The target, a subtilisin inhibitor domain-containing protein from Actinomadura: MRKSPFGVAFLVALAAASPAHAVTPAGKLGITLYNLREGSTLRWSLTCSPDGGTHPAAGDACTRLRKIKGDLDELRYKNPDCPQDFDPREVDIRGTWNGRSVQLKERYPNEPCLRAATAPIVPTG

The starting design, an 86-residue minibinder: DELFDDIDQEEVENNPALKEFYLFFDFYLHQNDLDDPESIRQAKAILRAVLAQGVGAAERAFRKEASPLLQEKIGPSFFNLVKRHQ

Computed backbone of the complex, before any changes:
């Protein structure tokens, strides 16, 4: 005689889809590029695994970051075989890589030297 | 960390050519581990000559004030910068 009286009992709650599949990226970096001669600034966000952010080439950037295991010291200006023109750039990279804080603040004598040391992690145009 | 903490930063910002030479010495002295008092003094003397006499004084001031070591380490790069202003 009694029909199921519990249609009210939160069928809606049970029909709720799982939340969107959020993942915590293995890397999360803020990248700032200063043109010291002109006084201008560019900024990007970069996430890795999954690859994304505002970075124009996040996949390529993250591929290099994975290869160097997030060791930003690999990006420092160490190689003098780039052009000698002085048109300085400064890079500030901060964030996390596999749960560890990472940061770099480094100057480069020009864009070609910056590109040689950092591409494609720091966008250059 | 400023090598030249007694140089007026507003004066540098208001003089584009002085700014270029300021940034040059700040970069290349650090890069070559030339942050000793003598090298800093020489760079300051050159910067003061550029401030007082304009960019045209840069080459003469560098040849006058820079030690043989400073000329060896940064001379080629310095003269490339000078050419941009000629």
């Amino acid at each position: 005689m009694r029909k199921s009286p519990f249609g009210v009992a939160f069928l809606v709650a049970l029909a709720a889809a799982s939340p969107a599949h959020a993942v915590t990226p293995a890397g999360k970096l803020g990248i700032t590029l200063y043109n010291l001669r002109e006084g201008s600034t560019l900024r990007w966000s970069l996430t890795c695994s999954p690859d994304g952010g505002t970075h124009p080439a996040a996949g390529d950037a993250c591929t290099r970051l994975r290869k160097i295991k997030g060791d930003l010291d690999e990006l420092r200006y160490k190689n003098p075989d780039c052009p000698q023109d002085f048109d300085p750039r400064e890079v500030d990279i901060r964030g996390t890589w596999n749960g560890r804080s990472v940061q770099l603040k480094e100057r480069y004598p020009n864009e070609p030297c910056l590109r040689a040391a950092t591409a494609p992690i720091v966008p250059t145009g | 960390d400023e090598l030249f903490d007694d140089i007026d930063q507003e004066e540098v910002e208001n003089n584009p050519a002085l700014k270029e030479f300021y940034l040059f010495f700040d970069f290349y002295l650090h890069q070559n581990d030339l942050d000793d008092p003598e090298s800093i003094r020489q760079a300051k003397a050159i910067l003061r000559a550029v401030l007082a006499q304009g960019v045209g004084a840069a080459e003469r001031a560098f040849r006058k004030e820079a030690s043989p070591l400073l000329q060896e380490k940064i001379g080629p790069s310095f003269f490339n910068l000078v050419k941009r202003h000629q």

The site lay mostly on target loops. It offered a nonpolar surface made of Leu36, Tyr77, Phe86, Pro88, Tyr108 and Pro109, along with the positive charges of Arg37 and Arg107. The binder met it mainly with helix 2, while helix 5 approached the target's Arg37 and the backbone of its Phe86. All structures and outcomes here came from computation, not experiment. Each step applied several binder edits to the current lead, meaning the best design so far.

The first step made Phe24Tyr+Asp26Glu+Phe27Ile+Arg84Met. Both binder phenylalanines had rested against target Phe86, Asp26 had paired with target Arg107, and Arg84 had hydrogen-bonded to the target backbone. The variant badly underperformed the starting design in silico. It could not be placed reliably on the target, so its contacts were unknown and no single edit could be blamed.

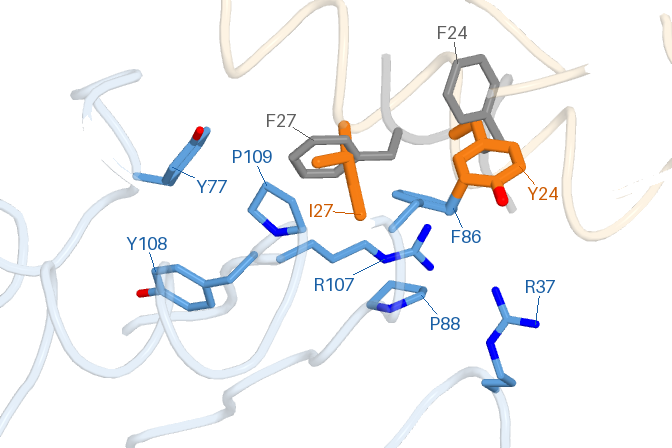
Phe27Ile and Phe24Tyr, with old side chains in gray, new ones in orange, and target residues including Tyr77, Phe86 and Arg107 in blue. Here and below, any dashes link polar atoms that lie close in one sampled model; the discussion ignores those that don't recur across predictions.

Next came Glu20Asp+Ser77Asn+Asn80Arg. Binder Glu20 had lain against target Arg37 and formed a salt bridge with it, Ser77 had lacked a steady partner, and Asn80 had grazed target Gln84. The modelled interface improved, and this design became the current lead. The shorter Asp20 kept the salt bridge but gave up the packing, while binder Leu23 gained contact with target Arg37. Asn77 brushed target Gln84 and Arg80 settled against it. Arginine's longer reach may have helped, though the edits were not separated.

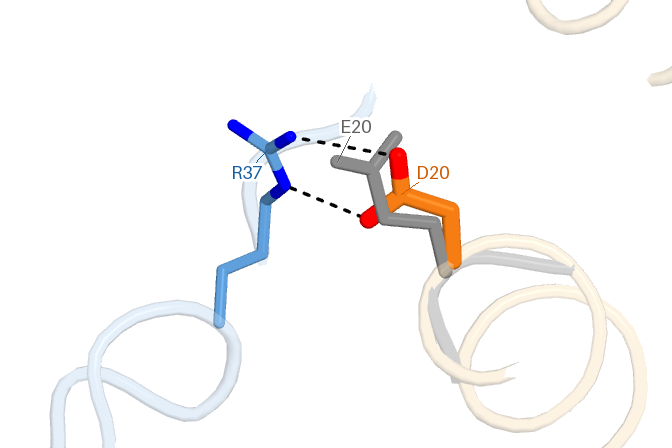
Glu20Asp beside target Arg37.

Asp1Ser+Phe24Arg+Phe27Ile followed. Binder Asp1 had only skimmed target Arg107, whereas Phe24 had met target Phe86 and Phe27 had spread across the target's Tyr77, Phe86, Arg107, Tyr108 and Pro109. The combination was expected to hurt severely. No dependable pose emerged, plausibly because a charge and a smaller branched side chain were poor substitutes for two rings on a nonpolar surface.

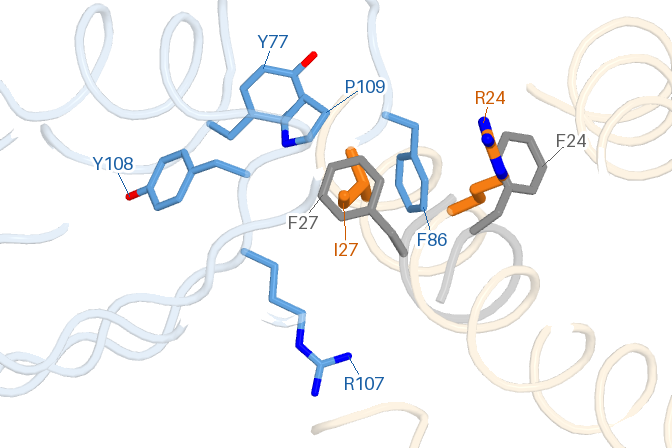
Phe27Ile and Phe24Arg with target Tyr77, Phe86 and Arg107 to Pro109.

The next step combined Lys19Arg+Leu23Met+Phe24Tyr+Tyr28Glu. In the current lead, Lys19 hydrogen-bonded to the backbone of target Leu36 and Arg37, and the other three residues gathered around target Phe86. The modelled interface deteriorated sharply, leaving the binder's position uncertain. Tyr28Glu was the most drastic chemical change, but the milder swaps could also have disturbed the fit.

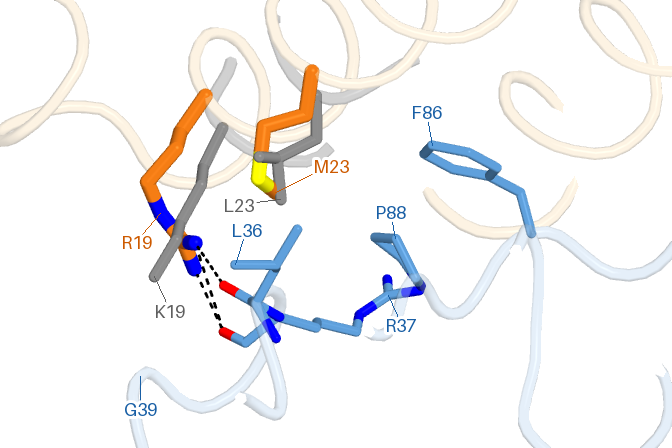
Leu23Met and Lys19Arg near target Leu36, Arg37, Phe86 and Pro88.

Leu23Val+Phe24Val+Gln31His+Arg80His ranged across the site. Binder Leu23 had nestled among the target's Leu36, Arg37, Phe86 and Pro88, while Phe24, Gln31 and Arg80 had met target Phe86, Tyr77 and Gln84, respectively. In silico, this design underperformed by a wide margin and had no trustworthy placement. Valine is short and a relatively poor helix former, so two together may have weakened both the packing and helix 2.

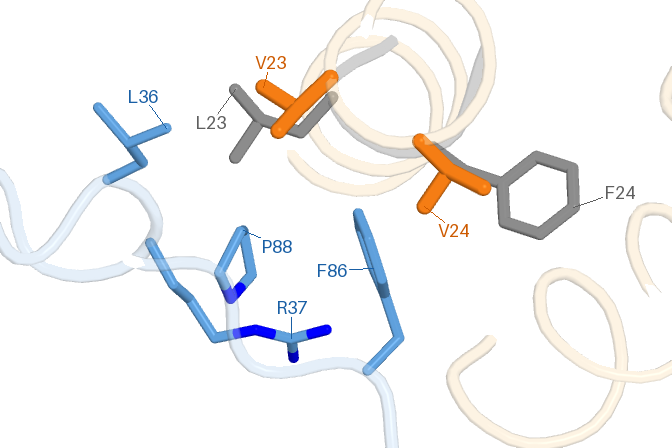
Leu23Val and Phe24Val with target Leu36, Arg37, Phe86 and Pro88.

Phe24Val+Asp26Glu+Arg84His changed a ring on target Phe86, the partner of target Arg107, and the arginine bonded to the backbone of target Phe86. These edits were expected to hurt greatly. Val24 still touched target Phe86 and Glu26 kept the salt bridge, but His84 lost the hydrogen bond and only grazed target Arg37. Binder Arg80 also left target Gln84. A looser hold by helix 5 was one likely cause, although the surviving contacts may also have been poorer.

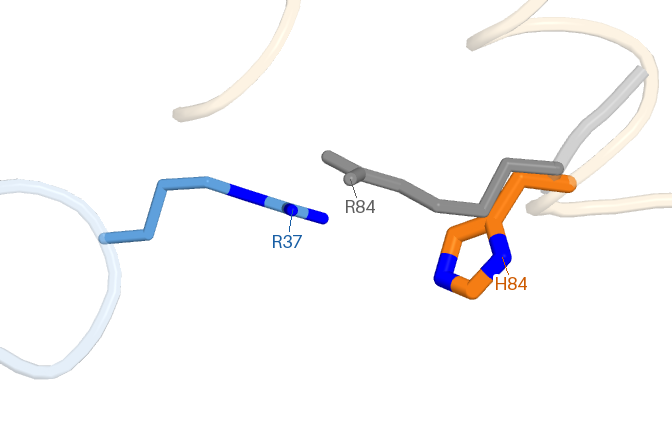
Arg84His near target Arg37, with the old binder laid onto the new pose.

With Leu23Phe+Phe24Ile+Arg80Leu, the edits fell on two neighbours of target Phe86 and on the binder's contact with target Gln84. The modelled interface deteriorated greatly, and no clear pose remained. All the replacements were hydrophobic, which suggested that nonpolar character could not stand in for a matching shape.

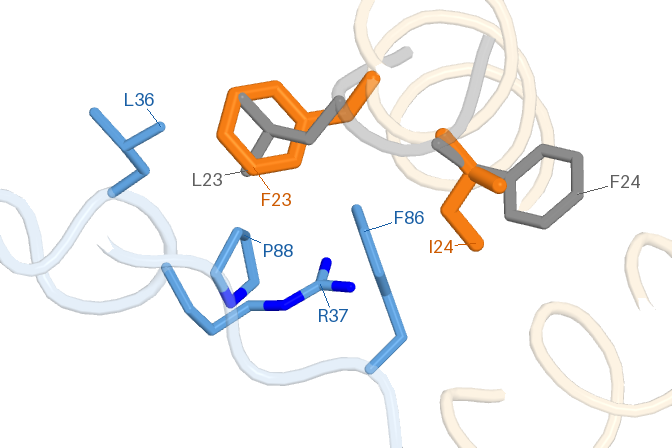
Leu23Phe and Phe24Ile beside target Leu36, Arg37, Phe86 and Pro88.

Another step introduced Lys19Arg+Phe24Gly+Tyr28Phe+Arg84Lys. Binder Lys19 and Arg84 had donated hydrogen bonds to the target backbone, and both aromatics had leaned on target Phe86. The variant heavily underperformed the current lead in silico, with its contacts unresolved. Glycine was a natural suspect among otherwise conservative edits, since it removes the side chain and tends to destabilize a helix.

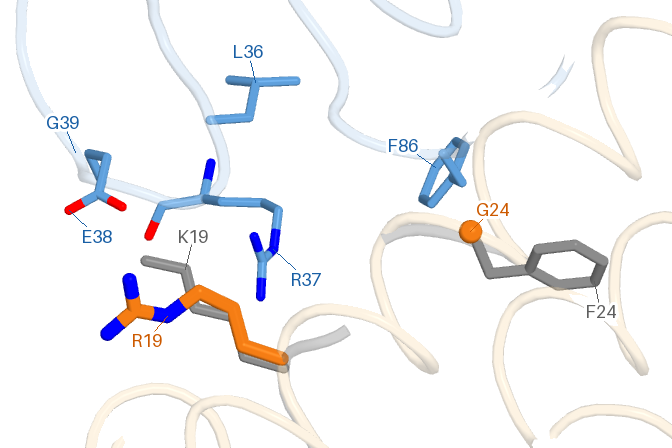
Lys19Arg and Phe24Gly laid onto the earlier design's pose, with target Leu36 to Gly39 and Phe86.

Phe24Leu+Arg80Asn+Arg84Pro replaced a ring beside target Phe86 and the helix 5 arginines that reached target Gln84 and the Phe86 backbone. The set was expected to hurt substantially, and the binder found no convincing position. Proline cannot supply arginine's hydrogen bond and may also have distorted the end of the helix.

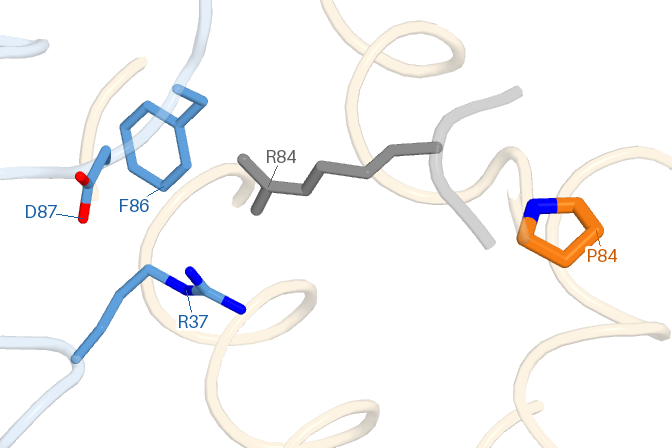
Arg84Pro laid onto the earlier design's pose, near target Arg37, Phe86 and Asp87.

Then came Leu23Val+Phe27Tyr+Gln31Glu. Binder Leu23 and Phe27 had covered much of the nonpolar patch, and Gln31 had lain against target Tyr77. The modelled interface deteriorated markedly. Without a reliable pose, the shorter valine, the added hydroxyl and the new negative charge all remained possible causes.

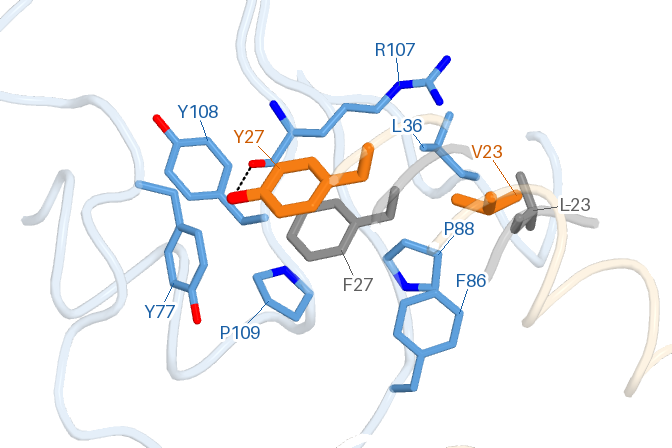
Phe27Tyr and Leu23Val with target residues including Leu36, Tyr77, Phe86 and Pro109.

Asp20Glu+Phe27Ile+Arg84His altered the salt bridge partner of target Arg37, the ring spanning target Tyr77 and Phe86, and a hydrogen-bond donor to the target backbone. This design underperformed severely in silico and could not be positioned with confidence. Glutamate at binder position 20 had formed the salt bridge in the starting design, so the other two edits seemed likelier causes.

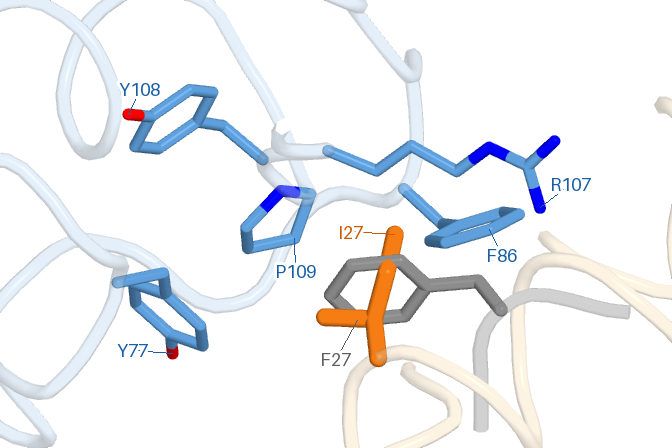
Phe27Ile among target Tyr77, Phe86, Arg107, Tyr108 and Pro109.

The following step made Glu2Ser+Ile7Phe+Ile46Val+His85Tyr. Binder Glu2 and Ile7 sat in a loop, Ile46 in helix 3 and His85 in helix 5, none in steady contact with the target. The variant outperformed the current lead in silico and took its place. Tyr85 lightly touched target Arg37, while the others still had no steady partner. The contacts did little to explain the gain, and an effect on the binder's own fold was only a possibility.

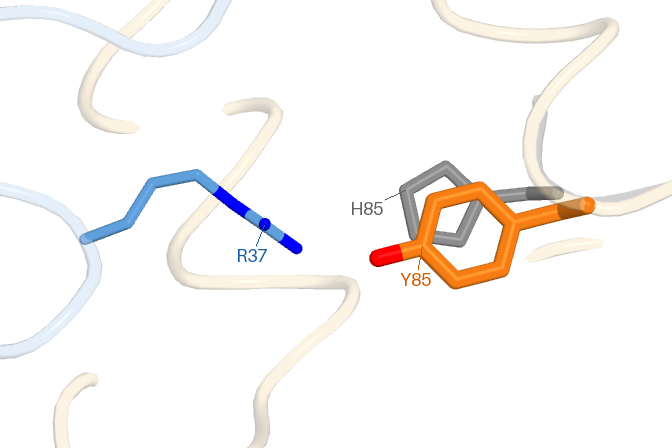
His85Tyr beside target Arg37.

Lys19Glu+Asp20Ser+Phe27Met+Tyr85Phe changed three binder residues around target Arg37, plus the ring lying across target Phe86 and Arg107 to Pro109. Together they were expected to hurt badly, and the pose became uncertain. Glutamate cannot donate lysine's hydrogen bonds, serine cannot form a salt bridge, and methionine lacks a flat aromatic face, so several losses may have added up.

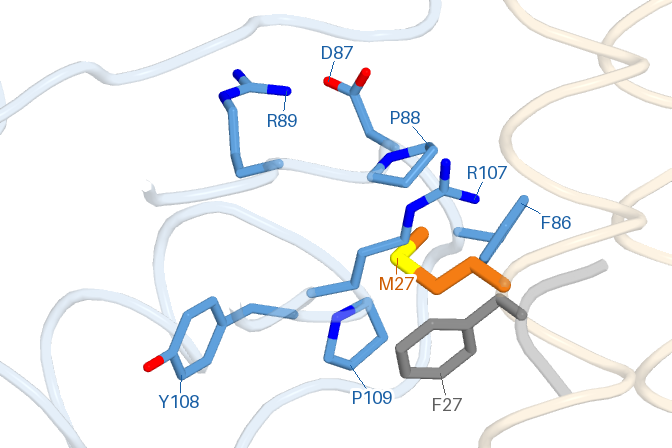
Phe27Met laid onto the earlier design's pose, with target Phe86 to Arg89 and Arg107 to Pro109.

In Leu23Asn+Ala57Ser+Asn77Ser+Arg80Ser, the old leucine had touched target Leu36, Arg37, Phe86 and Pro88. Binder Asn77 had brushed target Gln84, Arg80 had rested on it, and Ala57 had made no steady contact. The modelled interface deteriorated steeply. Asn23 reached only target Phe86, Ser77 still brushed target Gln84, and Ser80 just grazed target Asp85. Binder Arg84 gained packing against target Arg37, apparently too little to offset what was lost.

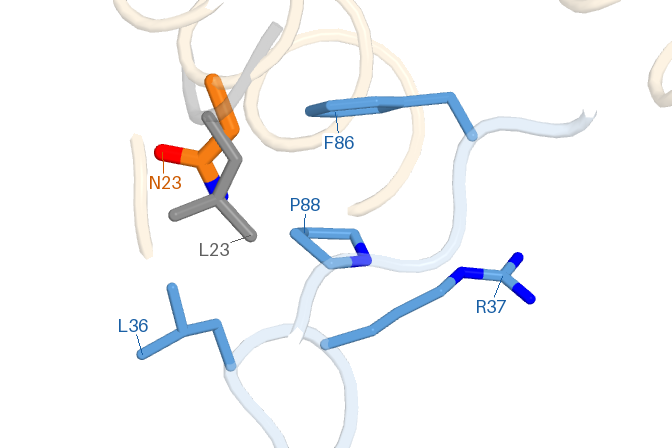
Leu23Asn with target Leu36, Arg37, Phe86 and Pro88.

Leu23Asn+Ala43Phe+Lys83Arg+Tyr85His put the same leucine edit in different company. Binder Ala43 and Lys83 had lacked steady target contacts, and Tyr85 had skimmed target Arg37. In silico, the design greatly underperformed. Asn23 again kept only target Phe86, and His85 had no steady partner. Binder Lys19 lost its hydrogen bond to target Leu36 and its packing on target Arg37, while Tyr28 left target Phe86. Both Asn23 variants thus suggested that a small polar residue could not fill the leucine's place, though neither isolated it.

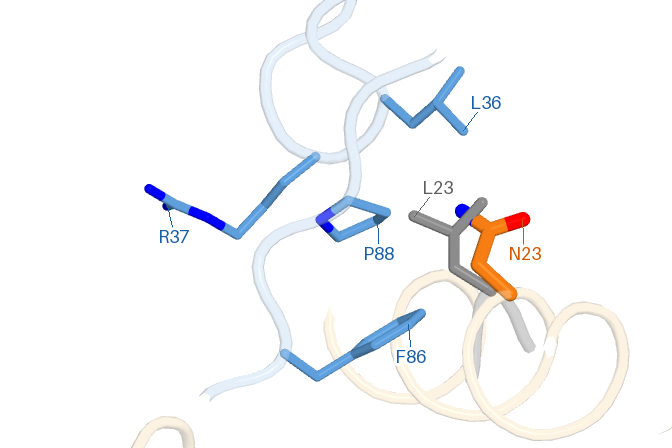
Leu23Asn in this variant, beside target Leu36, Arg37, Phe86 and Pro88.

Phe24Ile+Phe27Asp+Arg84Ile edited three binder residues that had engaged target Phe86, two by packing and one through its backbone. The trio was expected to hurt considerably, and gave no credible pose. Burying aspartate against a nonpolar patch would probably be costly, and isoleucine's side chain offers no hydrogen bond.

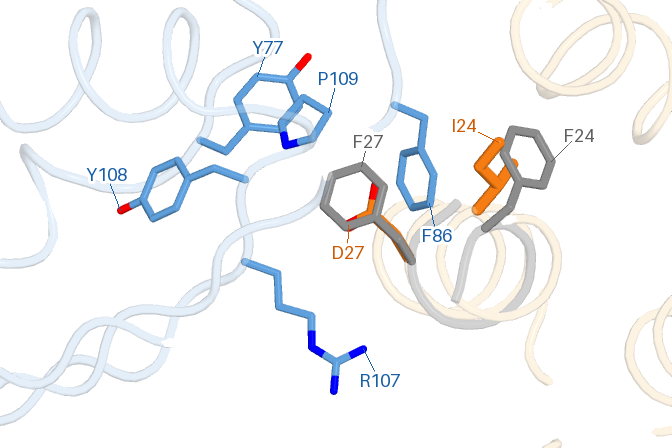
Phe27Asp and Phe24Ile laid onto the earlier design's pose, with target Tyr77, Phe86 and Arg107 to Pro109.

Asp20Met+Asp26Pro+Arg80Glu+Arg84Phe exchanged the acids paired with target Arg37 and Arg107 and the arginines contacting target Gln84 and Phe86. The modelled interface deteriorated drastically, with no reliable structure to inspect. Neither salt bridge could survive this chemistry, and proline may have bent helix 2.

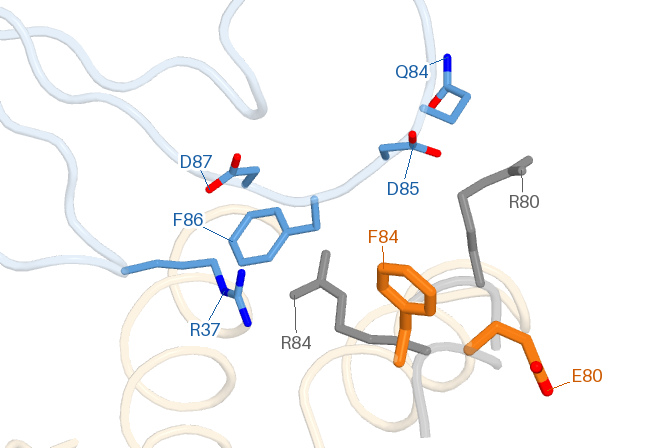
Arg84Phe and Arg80Glu laid onto the earlier design's pose, with target Arg37 and Gln84 to Asp87.

Asp20Ile+Leu23Lys+Asp26Arg+Tyr28Glu involved the same two acids and two binder residues bordering target Phe86. The variant underperformed by a large margin in silico, its placement unresolved. Arg26 would probably face a like charge in target Arg107, while Lys23 and Glu28 would bring charges to the nonpolar patch.

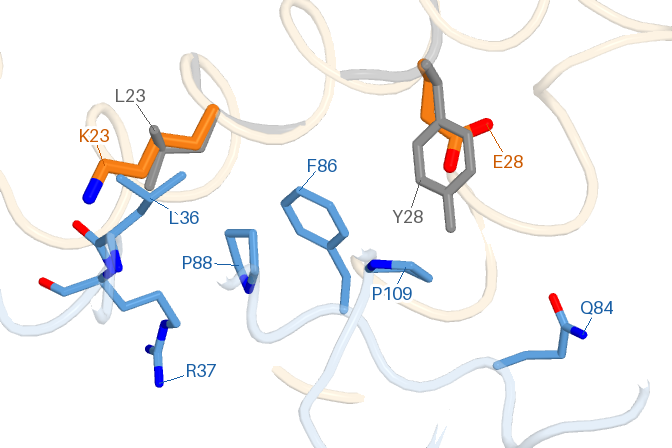
Leu23Lys and Tyr28Glu laid onto the earlier design's pose, with target residues including Leu36, Arg37 and Phe86.

Gln9Phe+Phe24Met+Arg80Ser changed a helix 1 residue without steady target contact, a ring against target Phe86, and the arginine on target Gln84. These edits were expected to hurt greatly, and no dependable pose was found. Flexible methionine may have matched target Phe86 less well than a ring, and serine lacked arginine's reach.

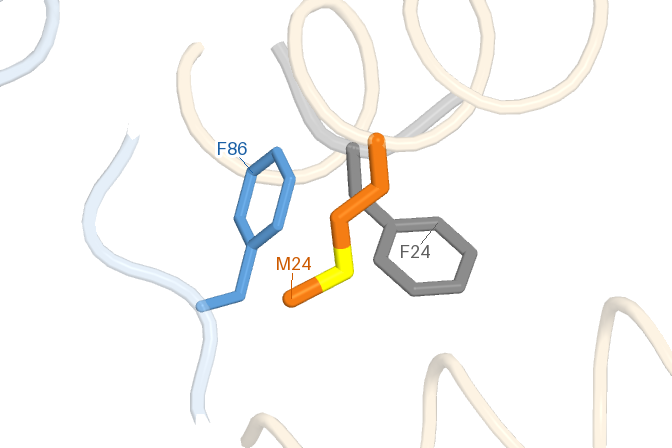
Phe24Met beside target Phe86.

The best design overall carried Glu20Asp+Ser77Asn+Asn80Arg and Glu2Ser+Ile7Phe+Ile46Val+His85Tyr. It far outperformed the starting design in silico, and its interface was predicted with confidence.

Its sequence: DSLFDDFDQEEVENNPALKDFYLFFDFYLHQNDLDDPESIRQAKAVLRAVLAQGVGAAERAFRKEASPLLQEKIGPNFFRLVKRYQ

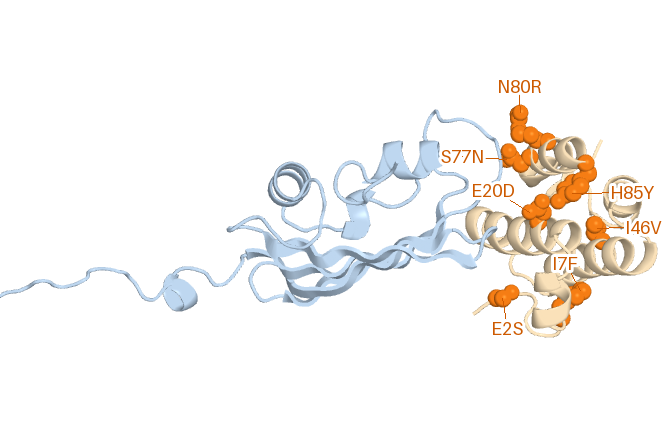
The whole final complex, with the target in pale blue, the binder in pale orange, and side chains that differ from the start as orange spheres.

Because edits always came in groups, the lessons for single positions remained inferences. The predictions favored a helix 2 face built around target Phe86, with leucine at binder position 23, phenylalanines at 24 and 27, and tyrosine at 28, plus Gln31 against target Tyr77. Around that face, they favored aspartates at binder positions 20 and 26 for target Arg37 and Arg107, Lys19 and Arg84 as long hydrogen-bond donors to the target backbone, and Arg80 reaching target Gln84. Binder Arg84 sat near the like charge of target Arg37, yet every variant replacing it underperformed.

The changes to avoid, by these predictions, were charged or small polar residues on the nonpolar face, loss of the flanking acids, and glycine or proline in the contacting helices. Even conservative replacements of binder Leu23, Phe24 or Phe27 appeared only in much poorer designs, so this target seemed to want their particular shapes as well as their hydrophobicity.